A surface that mixes exposed hydrophobic side chains with charged ones poses an awkward chemical problem: a binder must cover the former without stripping water from the latter and leaving them unpartnered. The target here, a bacterial lipoyl-binding domain-containing protein, presents such a surface along its strands and neighboring loops. Every structure and every binding outcome described here is computed rather than measured.

The target sequence is: MEVEVVMPRLGSEMTKGTIVEWFKKEGDRVSKDETLFLVDTEKAAIEVESEVTGVLKKILVSDKKQEVPVGQAIAIIETES

The starting design, an 83-residue minibinder, is: SISAEDLREFARYIRTRRGLREMMREAQQELREAEKKGDRKKAREVRKQIRKISRQFRRNRRKARRFQGRSPGVYRRVYRALQ

The predicted pose of the binder on its target:
Amino acid sequence: MEVEVVMPRLGSEMTKGTIVEWFKKEGDRVSKDETLFLVDTEKAAIEVESEVTGVLKKILVSDKKQEVPVGQAIAIIETES
Amino acid sequence: SISAEDLREFARYIRTRRGLREMMREAQQELREAEKKGDRKKAREVRKQIRKISRQFRRNRRKARRFQGRSPGVYRRVYRALQ
Repeated sequence: MEVEVVMPRLGSEMTKGTIVEWFKKEGDRVSKDETLFLVDTEKAAIEVESEVTGVLKKILVSDKKQEVPVGQAIAIIETES
Repeated sequence: SISAEDLREFARYIRTRRGLREMMREAQQELREAEKKGDRKKAREVRKQIRKISRQFRRNRRKARRFQGRSPGVYRRVYRALQ
């Protein structure tokens, strides 16, 4: 089953963010609550944890200069059963 | 010598510490208001948020300490420049 990872809303007024770094590569196994990527908002850089356990199948956004709207898909995790 | 990327990384840790303090203050105020209203669902969500913010503080502190250990003189100079 494929699960989309989206740019999360990390603050009440946040509309977009920039992905500074991915801590995992395509093909890596990730666990729920494991740190997945770093988002730079206007106020802080927040480490976002995975909501699911599975394999990081695809990274859709890796350009540090790209502003990504909240809710846009940024990665795909393939979960087991 | 220090790279431009190292300076950007360090400045990010400093800005993040300030941002996390602001987020924590807001969350604590939200918790007090939810408890005053008896809104148990909101209080539960805000406590979860507070735990996440606390984890971010610890991660940010560890990263700053590692940077300071690699470049202690640079850390102090950049910290002063950002005040």

At the start, Leu20 and Met23 in the binder's first helix rest against target Ile46, while Arg55, Arg59 and Lys63 in its second helix pair with target Glu47 or Glu49. Each round modifies the parent sequence, meaning the best design so far, and is judged against it. Substitutions are always in the binder, and target residues are labeled as such.

Round 1 introduces Met23Tyr/Gln56Asn, and the binder is predicted to outbind the parent sequence. Where Met23 meets only target Ile46, Tyr23 also reaches target Leu10, Gly11 and Lys43 and hydrogen-bonds to target Thr41. Asn56, in the second helix, preserves glutamine's packing and its bond to the backbone of target Glu47. A ring tipped with a hydroxyl plausibly suits this partly polar patch, although neither substitution is tested alone. Both are carried forward.

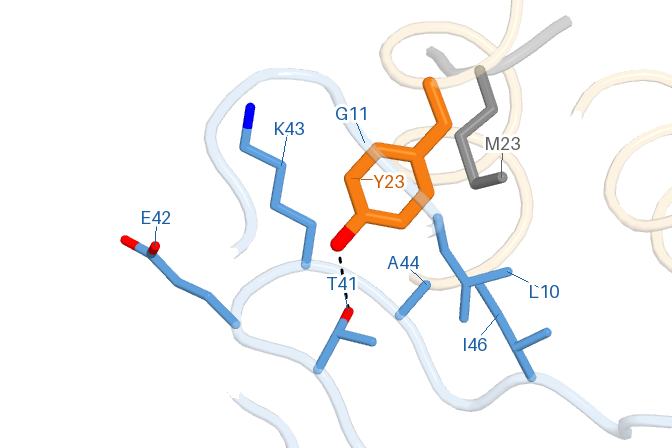
Met23Tyr is shown with the old side chain in gray, the new one in orange, and target residues, including Leu10, Thr41 and Ile46, in blue. Throughout, dashed lines are the polar contacts of just the one model drawn; the description keeps to bonds found in a majority of the models.

Carrying Tyr23Asn/Lys52Tyr in round 2, the binder forms a weaker predicted interaction than the parent sequence does. It cannot be placed reliably on the target. Asparagine lacks the ring of Tyr23, and tyrosine cannot reproduce the salt bridge from second-helix Lys52 to target Glu51, so either change may contribute.

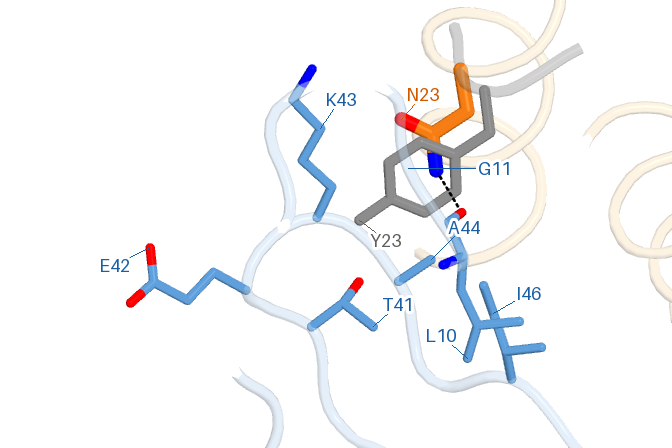
Tyr23Asn is shown beside target Leu10, Thr41, Lys43 and Ile46.

In round 3, the model says Glu22Tyr/Tyr23Gln/Val46Tyr weakens the interface. Gln23 retains only target Ile46. Tyr22 spreads across target Gly11, Lys43, Ala44 and Ile46 but forfeits the salt bridge to that lysine, and Tyr46 finds no lasting partner. The binder shifts, losing the bond from Thr16 to the target backbone, which suggests that a neighboring ring does not simply replace Tyr23.

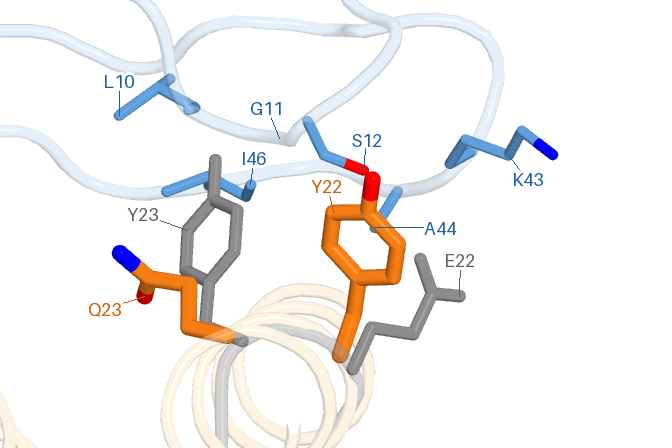
Tyr23Gln and Glu22Tyr are shown near target Gly11, Lys43 and Ile46, with the old binder laid onto the new pose.

With Arg15Asp/Thr16Tyr/Arg59Tyr in place in round 4, the binder is predicted to fall far short of the parent sequence, and its position is uncertain. In the parent, Thr16 hydrogen-bonds to the backbone of target Ala45, and Arg59 bridges target Glu47 and Glu49. Removing two arginines and adding an aspartate probably suits this acidic site poorly.

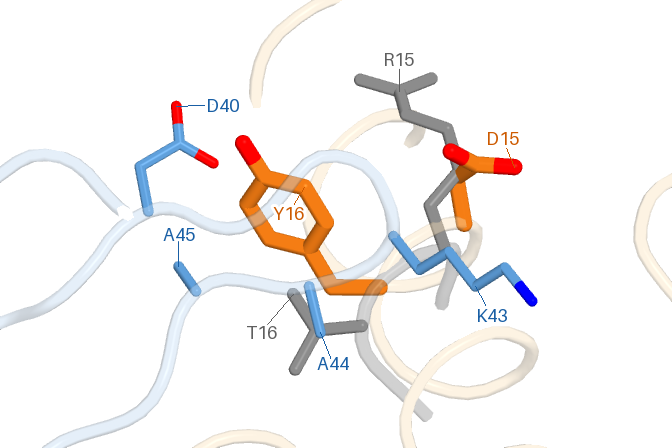
Thr16Tyr and Arg15Asp are shown with target Asp40, Lys43, Ala44 and Ala45.

Round 5 brings Gln49Ala/Asn56Gln, and the modeled interaction is weaker than that of the parent sequence. Ala49, in the second helix, gives up glutamine's packing and hydrogen bonds with target Arg9 and Leu10. Gln56 still bonds to the backbone of target Glu47 but stops packing against that residue, and Tyr23 slips off target Ile46. The cost cannot be assigned to either substitution alone.

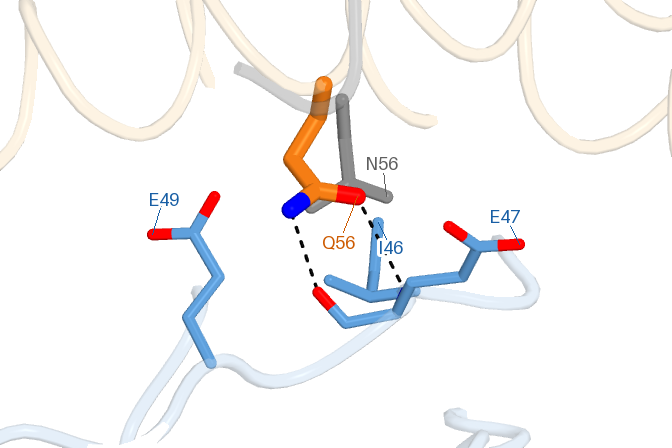
Asn56Gln is shown beside target Ile46, Glu47 and Glu49.

The model says that Arg15Ile/Tyr23His/Arg55Val, in round 6, weakens the interface. His23 keeps much of tyrosine's role, including the bond to target Thr41, but misses target Ile46. Val55 loses arginine's salt bridges to target Asp33 and Glu49, while position 15 only grazes the target before and after. The smaller ring, the lost charge or both could be responsible.

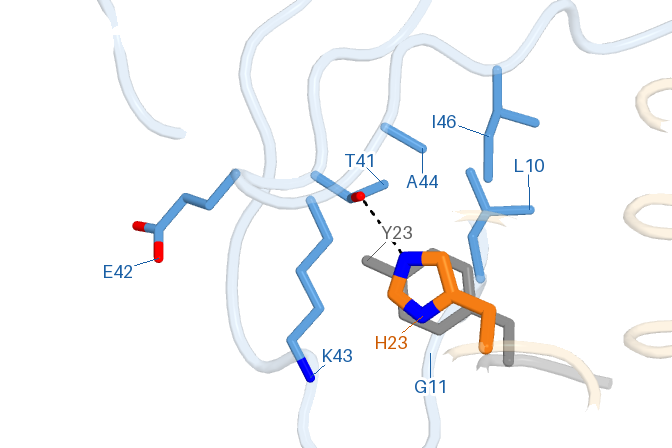
Tyr23His is shown among target Leu10, Gly11, Thr41 and Ile46.

With Gly19Glu/Glu22Asp/Tyr23Trp in round 7, the binder is expected to underperform the parent sequence by a wide margin. No dependable arrangement emerges. Gly19 lies close to target Lys43 and Ala44, so adding a side chain there while enlarging the ring at position 23 may crowd the loop. The shorter Asp22 may also reach target Lys43 less easily.

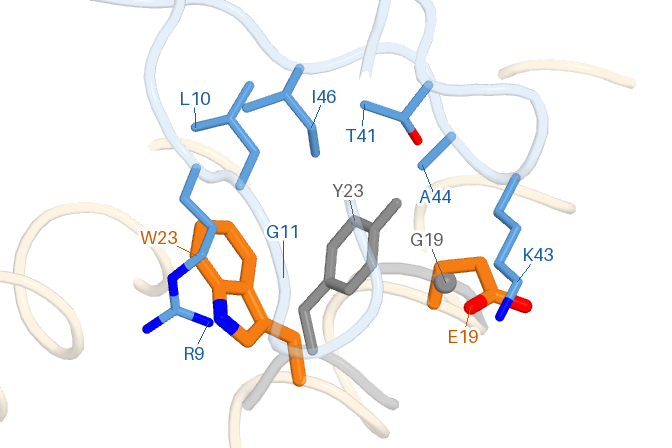
Tyr23Trp and Gly19Glu are shown near target Leu10, Lys43, Ala44 and Ile46.

Carrying Tyr23Asp/Lys52Met/Gln68Ala in round 8, the binder makes a weaker computed interaction than the parent sequence. Asp23 trades tyrosine's broad packing for a salt bridge to target Lys43. Met52 touches target Leu10 but loses target Pro8 and Glu51, and position 68 stays out of steady contact. The new ion pair seems insufficient to repay these losses.

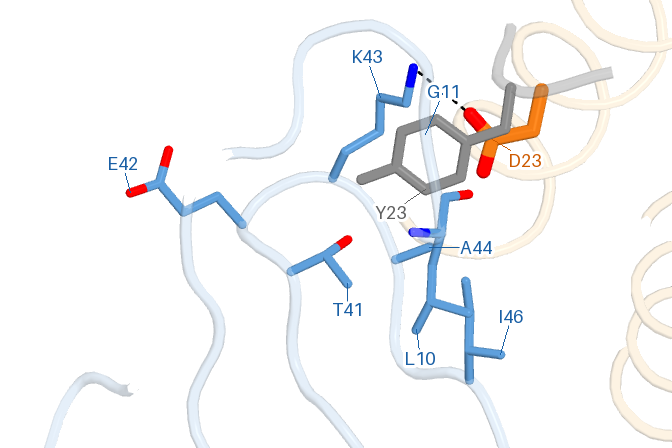
Tyr23Asp is shown with target Leu10, Thr41, Lys43 and Ile46.

In round 9, the model finds that Glu30Asn/Asn56Lys weakens the interface, leaving the binder without a well-defined position. Neutral Asn30 cannot form glutamate's salt bridge to target Arg9. A long, charged lysine may also fit poorly where Asn56 sits against target Ile46 and bonds to the strand's backbone.

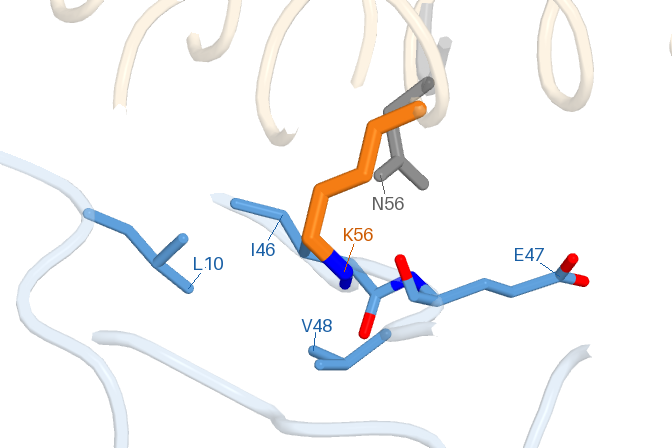
Asn56Lys is shown near target Ile46, Glu47 and Val48, with the variant laid onto the earlier design's pose.

Round 10 installs Arg15Thr/Glu22Arg/Glu30Arg, and the binder is predicted to trail the parent sequence. Glu22 and Glu30 in the parent pair with target Lys43 and Arg9, respectively, so the new arginines would face positive charges. Repulsion is a reasonable inference, though there is no trustworthy structure to confirm it.

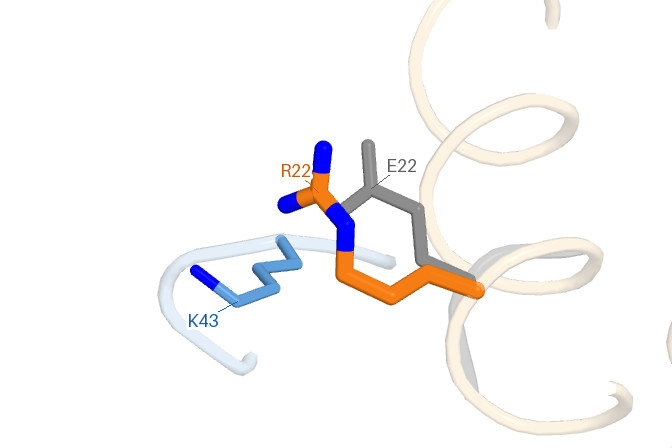
Glu22Arg is shown beside target Lys43.

Carrying Ile2Val/Gln49Lys in round 11, the binder forms a stronger predicted interaction than the parent sequence. Position 2, in a loop, has no stable partner either way, and Lys49 abandons glutamine's contacts with target Arg9 and Leu10. That same target arginine loses its salt bridge to binder Glu30, but also an unfavorable closeness to binder Lys42. The contacts do not clearly explain the gain. Both substitutions join the parent sequence.

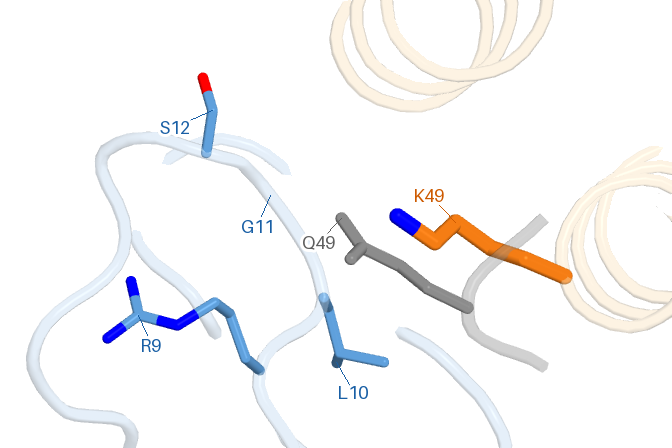
Gln49Lys is shown with target Arg9, Leu10, Gly11 and Ser12.

The model says Leu20Arg/Glu22Asp/Tyr23Asn, in round 12, greatly weakens the interface. The complex has no convincing geometry. Leu20 and Tyr23 both cover target Ile46 in the parent sequence, and exchanging them for charged and polar side chains probably dismantles this hydrophobic contact. Asp22 also shortens the partner of target Lys43.

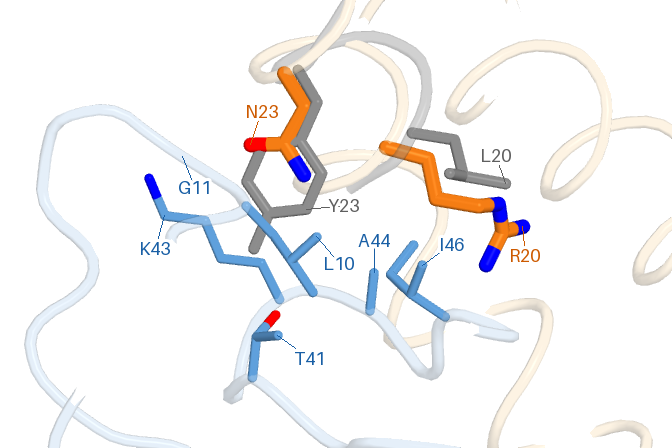
Tyr23Asn and Leu20Arg are shown near target Leu10, Ala44 and Ile46, with the variant laid onto the earlier design's pose.

With Thr16Tyr/Arg59Asn in place in round 13, the binder is predicted to underperform the parent sequence. Tyr16 lies against target Ala44 and Ala45 but lacks threonine's bond to the backbone. Asn59 offers a hydrogen bond to target Glu47 in place of salt bridges to target Glu47 and Glu49. The added bulk apparently does not compensate for the lost polar pairings.

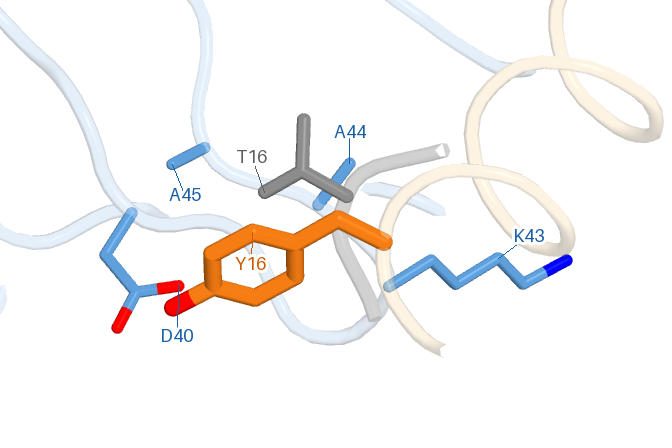
Thr16Tyr is shown beside target Asp40, Lys43, Ala44 and Ala45.

Carrying Arg15Lys/Glu26Leu/Arg59Leu in round 14, the binder has a far weaker modeled interaction than the parent sequence, and no reliable placement. Lys15 conserves the charge that now pairs with target Asp40. Leucine, however, can supply neither the hydrogen bonds from Glu26 to target Ser12 nor the salt bridges of Arg59, and probably leaves those polar partners unsatisfied.

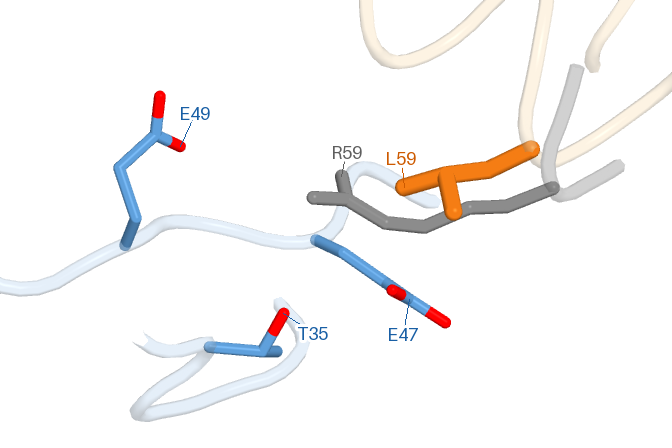
Arg59Leu is shown with target Thr35, Glu47 and Glu49.

In round 15, the model says Lys41Arg/Lys52Ser/Ser71Ala strengthens the interface. Position 52 exchanges a salt bridge to target Glu51 for a hydrogen bond to target Glu49. Along the same helix, Lys49 now meets target Leu10, Arg55 rests on target Glu49, and Arg59 bonds to target Thr35. A small serine may let the helix settle, but positions 41 and 71 could contribute despite lacking steady contacts. All three substitutions are kept.

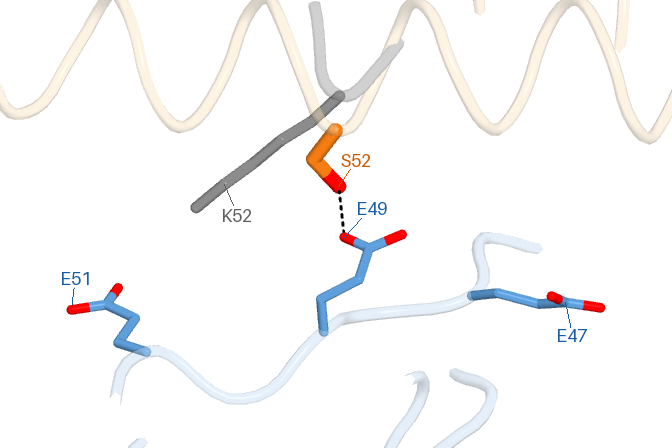
Lys52Ser is shown near target Glu47, Glu49 and Glu51.

With Arg12Thr/Arg17Ala/Lys37Ala in round 16, the binder is predicted to outbind the parent sequence. None of these first-helix positions holds the target beforehand, and afterward Thr12 merely brushes target Ala45. Farther away, Arg59 gains a bond to the backbone of target Glu47. The benefit may be indirect, since the local contacts do not account for it. This variant becomes the parent sequence.

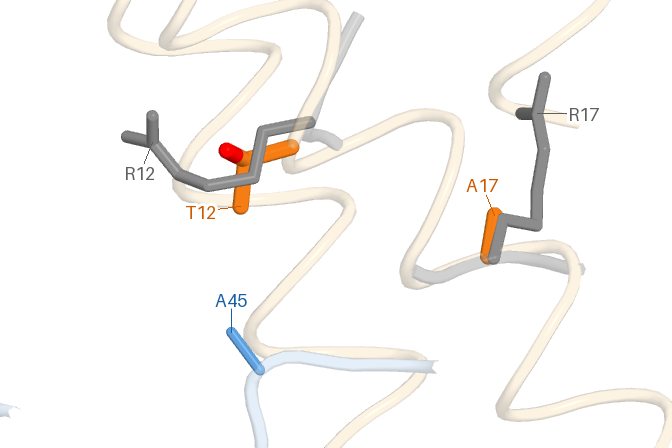
Arg12Thr and Arg17Ala are shown with target Ala45.

Round 17 tests Ser52Arg/Arg59His, and the computed interaction is weaker than that of the parent sequence. Arg52 gains packing on target Leu10 and Ile46 and a salt bridge to target Glu49. His59 still contacts target Glu47, but loses arginine's salt bridges and its bond to target Thr35. A positive charge at position 52 seems a poor replacement for that network.

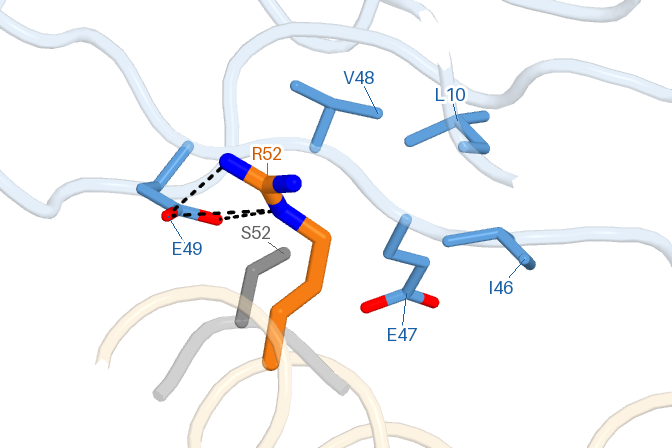
Ser52Arg is shown beside target Leu10, Ile46 and Glu49.

The model says Lys49Gly/Ser52Thr, in round 18, sharply weakens the interface. Gly49 loses contact with target Leu10, which Thr52 now touches instead of bonding to target Glu49. Arg59 loses its backbone bond, and Glu26 comes near the like-charged target Glu13. Glycine may also destabilize the second helix, though its effect is not isolated.

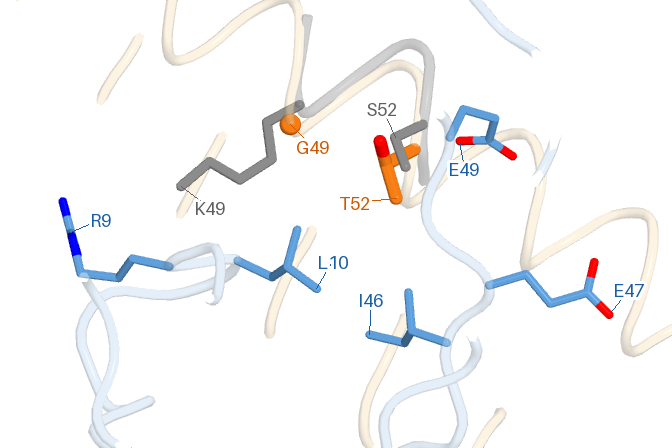
Ser52Thr and Lys49Gly are shown near target Arg9, Leu10 and Glu49.

The best design overall is therefore that of round 16, which is predicted to bind far better than the start and has a confidently modeled interface. It carries Ile2Val/Arg12Thr/Arg17Ala/Met23Tyr/Lys37Ala/Lys41Arg/Gln49Lys/Lys52Ser/Gln56Asn/Ser71Ala.

Its sequence is: SVSAEDLREFATYIRTARGLREYMREAQQELREAEKAGDRRKAREVRKKIRSISRNFRRNRRKARRFQGRAPGVYRRVYRALQ

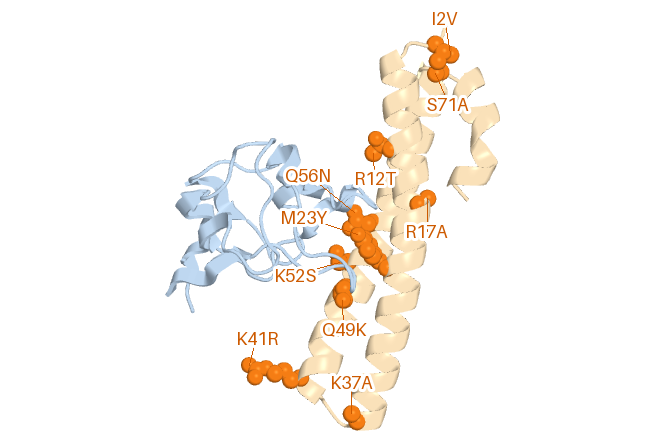
The whole final complex is shown with the target in pale blue, the binder in pale orange, and side chains that differ from the start as orange spheres.

The predictions favor a binder that covers target Leu10 and Ile46 and surrounds them with matched polar partners. On the first helix, that means tyrosine at position 23 for both packing and hydrogen bonding, hydrophobic Leu20 beside it, and compact Thr16 bonding to the target backbone. Around these, Arg15 pairs with target Asp40, Glu22 with target Lys43, and Glu26 with target Ser12. On the second helix, they favor Lys49 against target Leu10, small polar Ser52 and Asn56 along the strand, and Arg59 spanning target Glu47 and Glu49, supported by binder Lys63.

They disfavor variants that replace Tyr23 or Arg59, reverse the charges facing target Lys43 and Arg9, add bulk at positions 16 or 19, or put glycine at position 49. Because substitutions always arrive in groups, the repeated results at positions 23 and 59 are the firmest guide: keep the tyrosine on the mixed hydrophobic and polar patch, and the arginine on the acidic strand.